# Nanobody substitutions against a DUF5655 domain-containing protein

The target is a DUF5655 domain-containing protein from unclassified Methanosarcinales.

Target sequence: MKESSIVDSIISMDSDALGDFYRLKIQACLINGWKLHVWEHATPKFQRYAYHVSKGTQLVIRWDNAPHHRQVNTFPHHKHVKEDILASKEMSIEDILEELEKMIQGGSS

Starting nanobody, numbered sequentially rather than by an antibody scheme: EVQLVESGGGVVQPGGSLRLSCVASRIDVRRSLMAWYRQTPGNQRDWLATILRSGLKFYADSVKGRFTVSRDNAKNTVYLQMNSLRPEDTALYYCRDEMHSYWGQGTLVTVSS

Modelled complex:
């Protein structure tokens, strides 16, 4: 059974569901001091997510599918790296943790 | 209607272990986020552990290293293995289906010295 190697602690875990509505909020500290905020909202008709990683107040990376960036080929899915908005496939919590592991543990090579 | 039935609670000495079970019906535990909570009288329910659809697990700091959540898909059952139990772990323990907001009835764990 797998646990994430980069999550140091879970600050909060909150979820709610009523009828077909579902939301999830997670706040976590990563082993290198970064903060991860997870936000997911789902209904039968749509799914929205935002995964925000910061170092202090500074954005490191954010993946989301808010429909504000029609210019990316992967619309509405995209990621924010510093000031850039880049293409990204649809992401899950598991996907972003895998990517963050590469950034945190593999970035020194 | 979804039904979650917890079991395995009981009385144990400090340092002891218990394994709680949560048997689900009318949902597939693989397709939801399954979690454990506990509650003492007069307090809110405290989140303890969650197992995601993928099998990835998260824990509250208060139980990390001592408790393990797991899932047996063939039995449609979620487990909470509780080790190194302390008197402050005394509580009513609940299983929850996070994506549908269903709760079990709870199973009582008492850790007494």
């Amino acid at each position: 059974m797998k646990e994430s190697s980069i999550v140091d602690s879970i600050i909060s875990m909150d979820s709610d569901a009523l009828g077909d509505f579902y939301r999830l909020k997670i706040q976590a500290c990563l082993i290198n001091g970064w903060k991860l905020h997870v936000w997911e909202h789902a209904t039968p008709k749509f799914q929205r997510y935002a995964y925000h990683v910061s170092k202090g107040t500074q954005l490191v990376i954010r993946w989301d599918n808010a429909p504000h960036h029609r210019q990316v080929n992967t619309f509405p899915h995209h990621k924010h790296v510093k000031e850039d908005i880049l293409a990204s496939k649809e992401m899950s919590i598991e996907d972003i943790l895998e990517e963050l592991e590469k950034m945190i543990q593999g970035g020194s090579s | 209607e979804v039904q979650l039935v917890e079991s395995g609670g009981g009385v144990v000495q400090p340092g002891g272990s218990l394994r709680l079970s949560c048997v689900a019906s009318r949902i597939d535990v693989r397709r939801s986020l399954m979690a454990w909570y506990r509650q003492t009288p007069g307090n809110q329910r405290d989140w303890l552990a969650t197992i995601l659809r993928s099998g990835l697990k998260f824990y509250a700091d208060s139980v990390k290293g001592r408790f393990t959540v797991s899932r047996d898909n063939a039995k449609n059952t979620v487990y909470l293995q509780m080790n190194s139990l302390r008197p402050e772990d005394t509580a009513l323990y609940y299983c929850r289906d996070e994506m549908h907001s269903y709760w079990g009835q709870g199973t009582l764990v008492t850790v007494s010295s």

All structures and effects on binding described here are computed predictions, not measurements.

## 1. S54Y, G55Y and S101L

S54Y and G55Y in CDR2, with S101L in CDR3, are predicted to impair binding severely. In the starting design, S54 hydrogen-bonds to target E94, G55 grazes target K2, and S101 rests against target A17. The mutant cannot be placed reliably on the target. Adjacent tyrosines may crowd the CDR2 loop, but their effect cannot be separated from the leucine's.

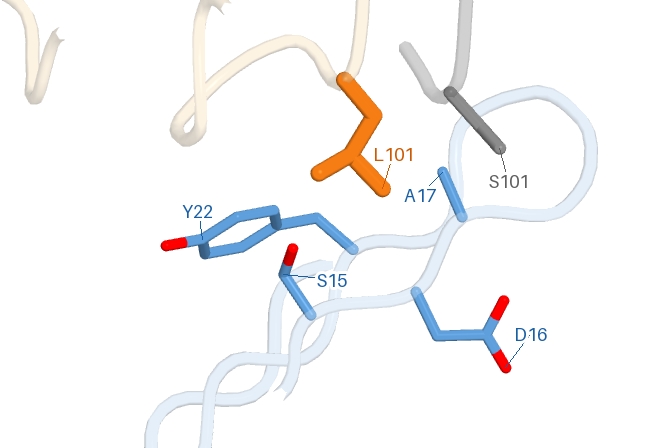
S101L near target S15, D16, A17 and Y22, with the old side chain gray, the new one orange and target residues blue. These views use one predicted model apiece and draw its polar contacts as dashes; some don't hold up in repeat predictions, and the text doesn't count them.

## 2. L52I, K57Y and F58Y

With L52I, K57Y and F58Y in CDR2, computed binding goes down sharply. Originally, L52 lightly touches target I93 and E94, and K57 pairs its backbone with target K2. F58 lies against a hydrophobic patch of target I10, M13, I26, I93 and L97. Tyrosine could bring an unsatisfied hydroxyl into that patch, though without a dependable model this is conjecture.

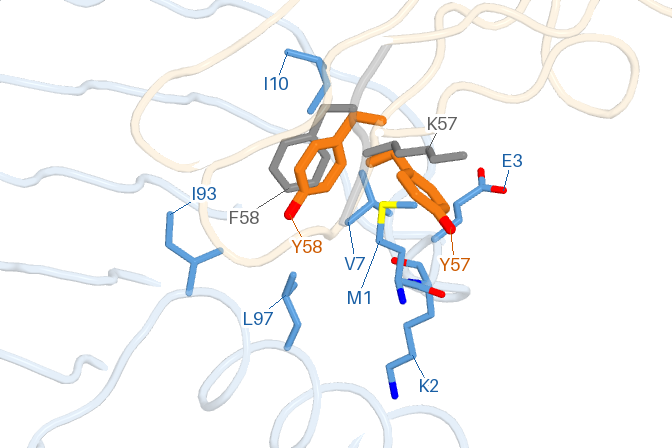
F58Y and K57Y with target M1, K2, E3, V7, I10, I93 and L97.

## 3. S54G

S54G alone is predicted to improve binding. The CDR2 serine hydrogen-bonded to target E94; glycine bonds through its backbone to both E94 and target K2, while binder L52 settles against E94. Glycine's conformational freedom probably lets the loop fit the target more closely. This mutant becomes the running best.

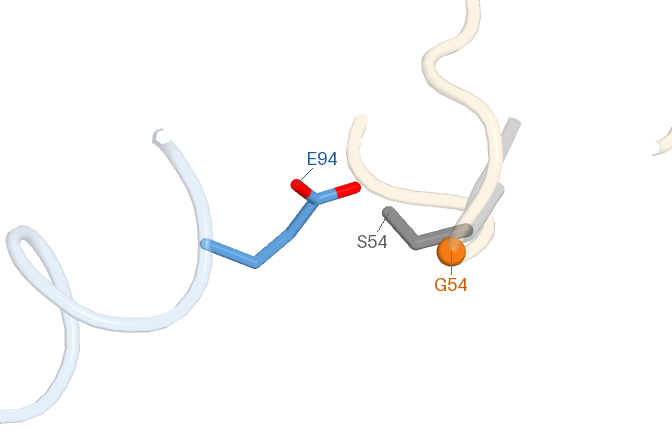
S54G beside target E94.

## 4. G55R and F58W

Adding G55R and F58W to CDR2 gives a far poorer predicted binder, with no trustworthy docked structure. G55 sat at the edge of target K2 and E94, and F58 covered the hydrophobic patch around target I10. Both replacements add bulk, so either could exceed the available space.

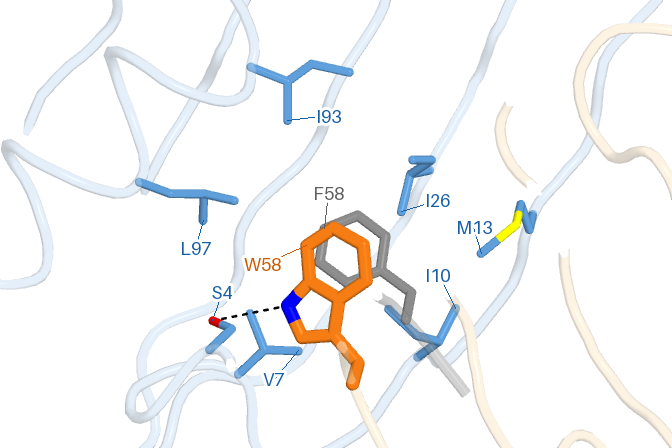
F58W with target S4, V7, I10, M13, I26, I93 and L97.

## 5. G55D, Y59R and S101T

G55D and Y59R in CDR2, together with S101T in CDR3, are predicted to weaken binding greatly. R59 turns the tyrosine's contact with target E3 into a salt bridge, T101 hydrogen-bonds to the backbone of target A17, and binder R53 gains a salt bridge to target E40.

However, binder F58 loses target I26, and D55 only skims target M1 and K2, where glycine skimmed K2 and E94. Aspartate may be unwelcome near the acidic E94, or may restrict the loop. New polar contacts evidently do not guarantee a better prediction.

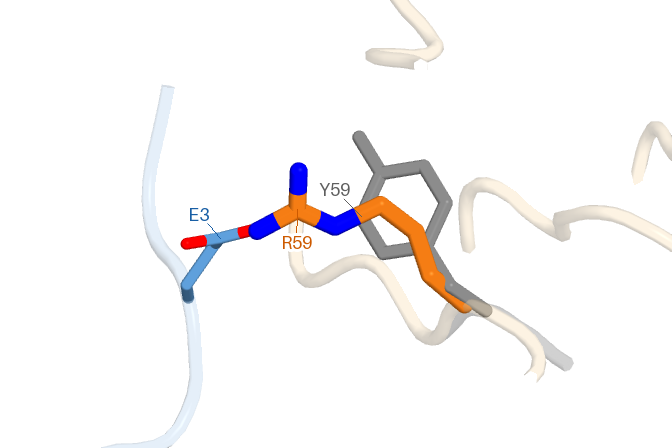
Y59R beside target E3.

## 6. L52T and R96W

Computed binding falls steeply with L52T in CDR2 and R96W in CDR3, and the mutant's position on the target is uncertain. L52 lay against I93 and E94 in a target helix, while R96 hydrogen-bonded to target S15. Threonine offers less nonpolar surface and tryptophan lacks arginine's flexible reach, so either change could contribute.

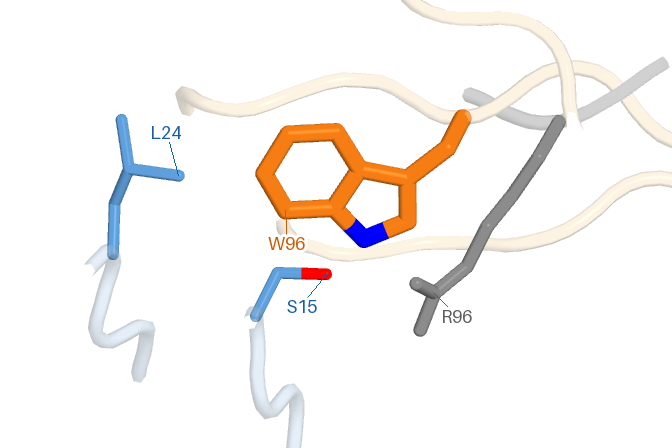
R96W with target S15 and L24.

## 7. T50R, L56T and F58N

The CDR2 mutant T50R, L56T and F58N is a much poorer predicted binder. In the running best, T50 contacts target M13, L56 lies along target E3, S4 and E94, and F58 covers the hydrophobic patch. No reliable complex emerges. Placing charged or polar groups against a largely nonpolar surface is a plausible cause.

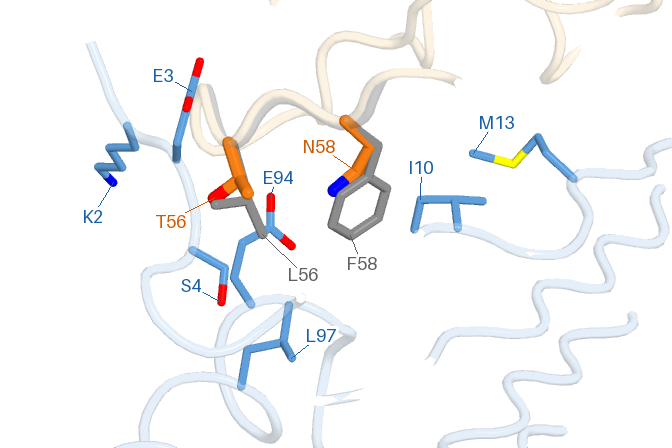
F58N and L56T, laid onto the earlier design's pose, with target K2, E3, S4, I10, M13, E94 and L97.

## 8. E98L and S101G

Together, E98L and S101G in CDR3 are predicted to strengthen binding. Leucine gives up the glutamate's hydrogen bond to target S15 but stays against that residue, and glycine keeps only a faint contact with target A17. These contacts do not explain the gain, although removing a charge may lower the cost of shedding water. Both substitutions join S54G in the running best.

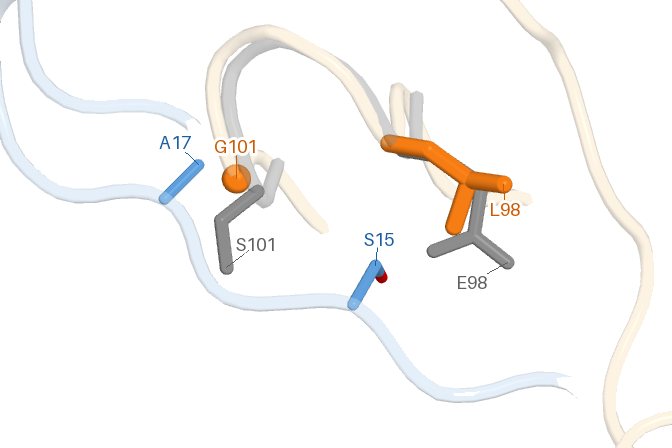
E98L and S101G with target S15 and A17.

## 9. T50L, L98T and H100V

T50L in CDR2, with L98T and H100V in CDR3, is predicted to impair binding. L50 makes firmer contact with target M13 than threonine did, but binder F58 loses that same methionine. T98 trades leucine's close fit on target S15 for glancing contacts with M13, S15, D16, A17 and Y22. Position 100 remains marginal to target A17. Looser packing at 58 and 98 may outweigh the new contact.

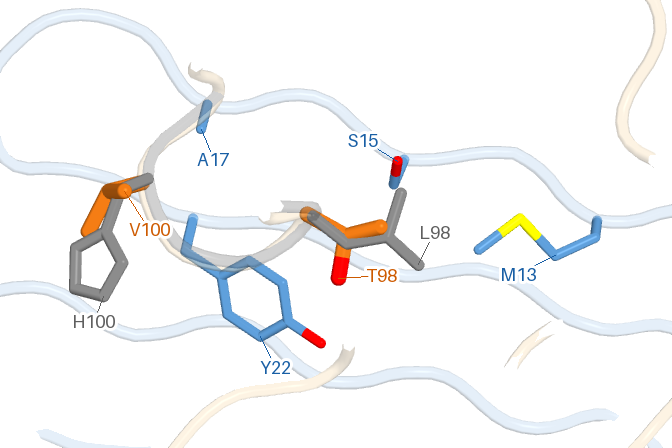
L98T and H100V with target M13, S15, A17 and Y22.

## 10. L52T and H100W

Combining L52T in CDR2 with H100W in CDR3 sends computed binding far down and leaves no credible binding mode. H100 only brushed target A17, whereas L52 rested on target I93 and E94. The recurrence of L52T from mutant 6 casts suspicion on it, but each time a new tryptophan accompanies it.

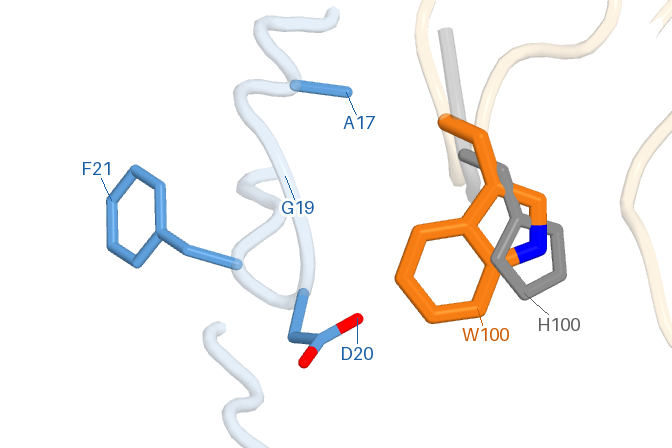
H100W with target A17, G19, D20 and F21.

## 11. Y59P, R96K and M99L

Y59P in CDR2, plus R96K and M99L in CDR3, is predicted to weaken binding substantially. K96 keeps the hydrogen bond to target S15, and L99 keeps the contact with target Y22. P59 loses the tyrosine's contact with target E3 and just reaches target I10. Binder K57 now lies against E3, while binder L56 loses target E94. Proline, rigid and lacking a backbone NH, may distort this strand.

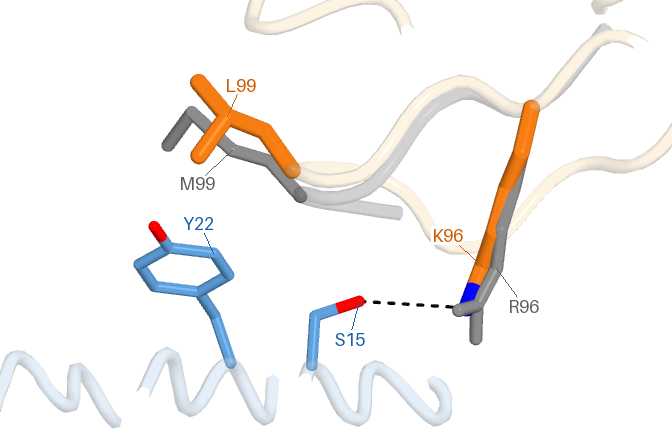
M99L and R96K with target S15 and Y22.

## 12. K57T, F58L and H100G

K57T and F58L in CDR2, with H100G in CDR3, make a better predicted binder. T57 loses the lysine's contact with target M1, but retains the backbone pairing with target K2 and adds a hydrogen bond to that backbone. Of the patch that phenylalanine covered, L58 keeps only target I10. G100, like histidine, is marginal to target A17.

Nearby, the backbone of binder G55 now bonds to target K2 and E94. Binder L56 gains a backbone bond to E94 while losing contact with target E3. Smaller side chains may let the loop seat more closely, though no single substitution can be credited. All three enter the running best.

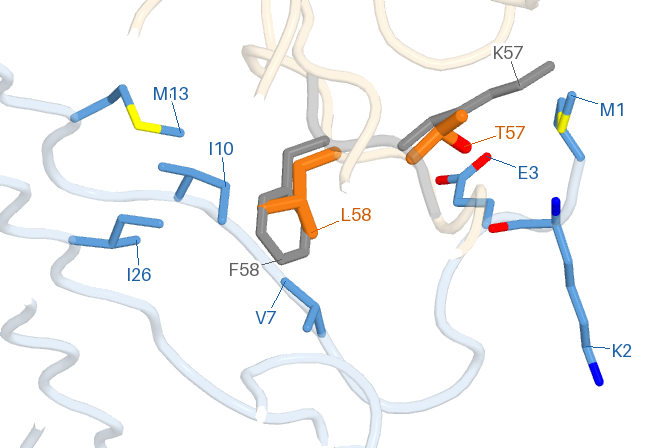
F58L and K57T with target M1, K2, E3, V7, I10, M13 and I26.

## 13. L52G, L56N and T57I

L52G, L56N and T57I in CDR2 are predicted to impair binding heavily, and the complex cannot be modelled with confidence. L52 lay against target I93 and E94, L56 against target S4 and E94, and T57 hydrogen-bonded to target K2. Removing both leucines and the threonine hydroxyl probably strips support from the loop.

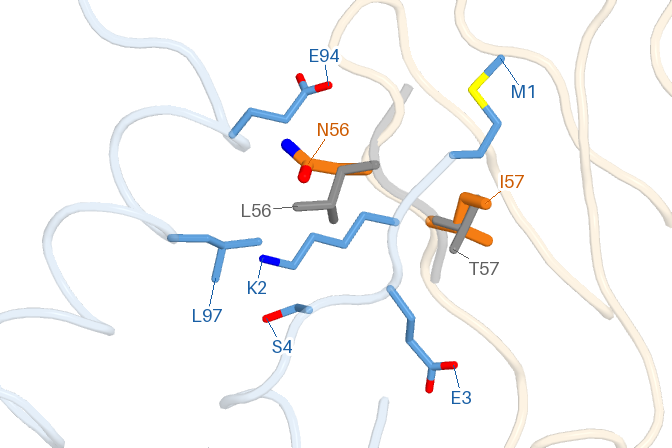
L56N and T57I, laid onto the earlier design's pose, with target M1, K2, E3, S4, E94 and L97.

## 14. R31S

R31S in CDR1 leaves computed binding about the same. Neither arginine nor serine makes a persistent contact with the target, consistent with a position outside the interface. The running best keeps R31.

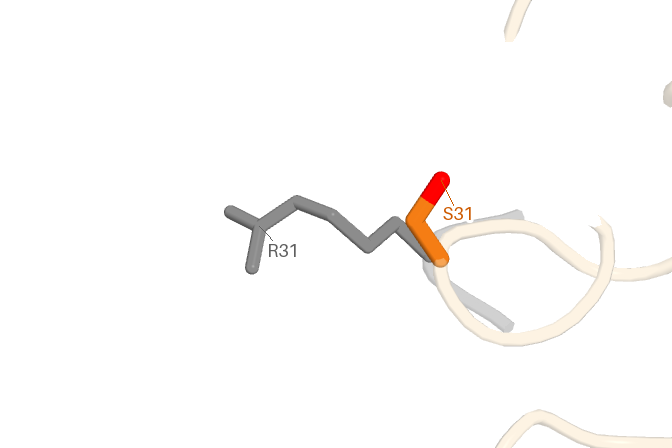
R31S, with no target residue close enough to be drawn.

## 15. L33M

Predicted binding is essentially unchanged by L33M in CDR1. The flexible methionine rests against target Y22 and L24, which leucine only grazed, but binder L58 loses target I10. The gain and loss may cancel, and the substitution is not kept.

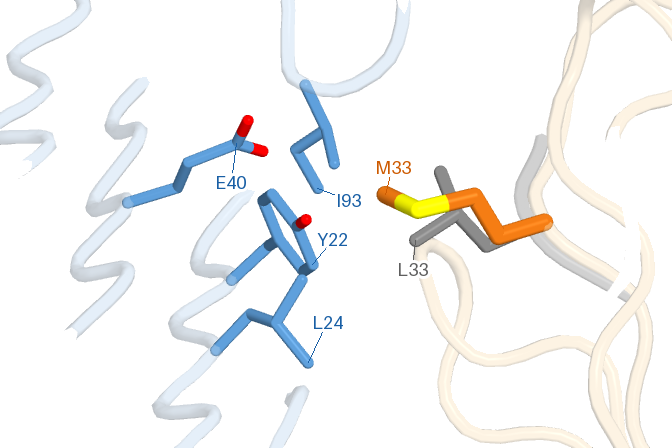
L33M with target Y22, L24, E40 and I93.

## 16. R30S and L33I

The CDR1 pair R30S and L33I makes little difference to computed binding. Position 30 has no lasting target contact either way, and I33 remains peripheral to target Y22 and L24 while also brushing E40. Binder R71 gains contact with target M1, but binder L56 loses its backbone bond to target E94. Neither substitution is carried forward.

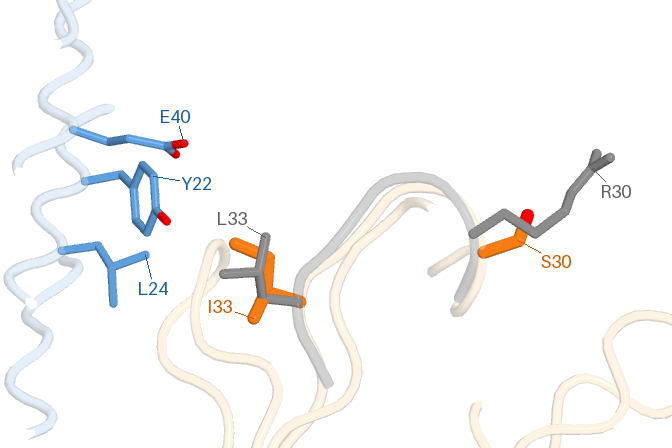
L33I and R30S with target Y22, L24 and E40.

## 17. R96H

R96H in CDR3 yields a comparable predicted binder. The shorter histidine only just reaches target S15 and loses arginine's hydrogen bond, suggesting that this bond contributes little. The running best retains R96.

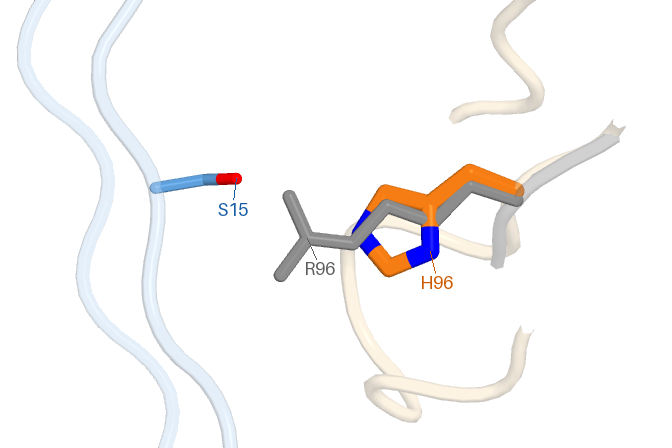
R96H beside target S15.

## 18. L52E, L58M and G100L

With L52E and L58M in CDR2 and G100L in CDR3, computed binding drops markedly. M58 extends the contact with target I10 to M13 and I26, binder R71 meets target M1, and binder L98 rests on target S15. L100 stays marginal to target A17.

E52 keeps leucine's contact with target I93 but brings a negative charge close to target E94, and binder G54 loses its backbone bond to E94. Repulsion at this anchor is a likely explanation, although the substitution is not tested alone.

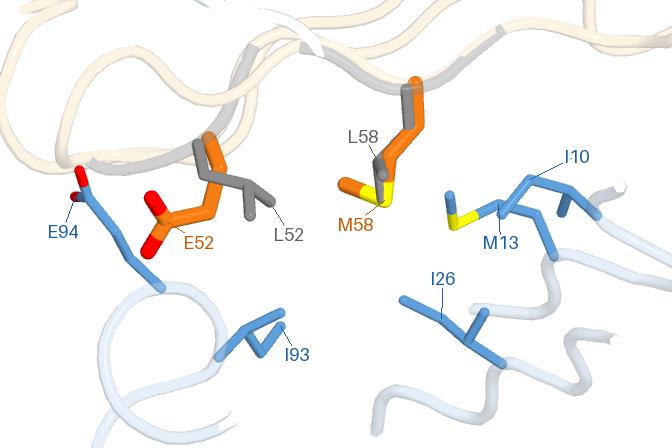
L58M and L52E with target I10, M13, I26, I93 and E94.

## What the predictions favor

The best design overall is mutant 12, carrying S54G, K57T, F58L, E98L, H100G and S101G. It is a far better predicted binder than the start, and its interface is modelled with confidence.

Final sequence: EVQLVESGGGVVQPGGSLRLSCVASRIDVRRSLMAWYRQTPGNQRDWLATILRGGLTLYADSVKGRFTVSRDNAKNTVYLQMNSLRPEDTALYYCRDLMGGYWGQGTLVTVSS

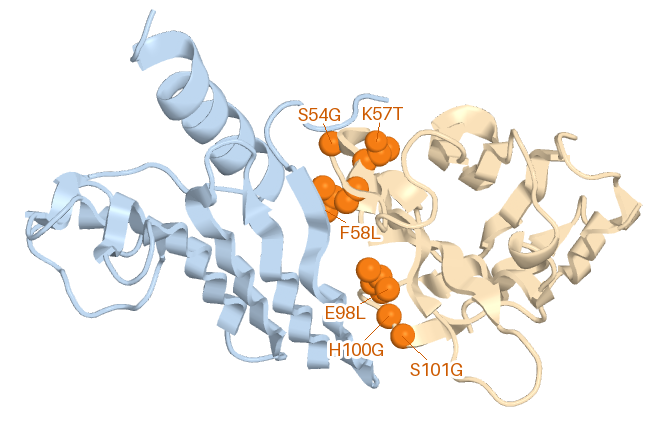
The final complex, with the target pale blue, the binder pale orange and side chains that differ from the start as orange spheres.

CDR2 carries much of the predicted interface. The backbones of binder G54, G55 and L56 hydrogen-bond to target E94, while G55 and T57 pair with the backbone of target K2. The predictions favor glycine at 54 and 55, leucine at 52 and 56, and threonine at 57. Only the gain from G54 is isolated; the other preferences are inferred from combined substitutions.

Around this loop, binder W47 covers target I10 and M13, L58 contacts I10, and I51 meets target M1. Binder Y59 lies against target E3, and framework K64 forms a salt bridge to E3 and bonds to the backbone of target V7 and D8. A moderate nonpolar side chain appears sufficient at 58.

In CDR3, the predictions favor a nonpolar residue at 99 against target Y22, leucine at 98, and glycines at 100 and 101. The bond from binder R96 to target S15 appears dispensable, and the CDR1 substitutions tried have little effect.

The models argue against bulky or charged residues at 55, negative charge near target E94, and proline at 59. Every mutant that replaces L52, or puts tyrosine, tryptophan or asparagine at 58, also fares much worse. Above all, the predictions favor a compact CDR2 whose backbone can reach both target K2 and E94.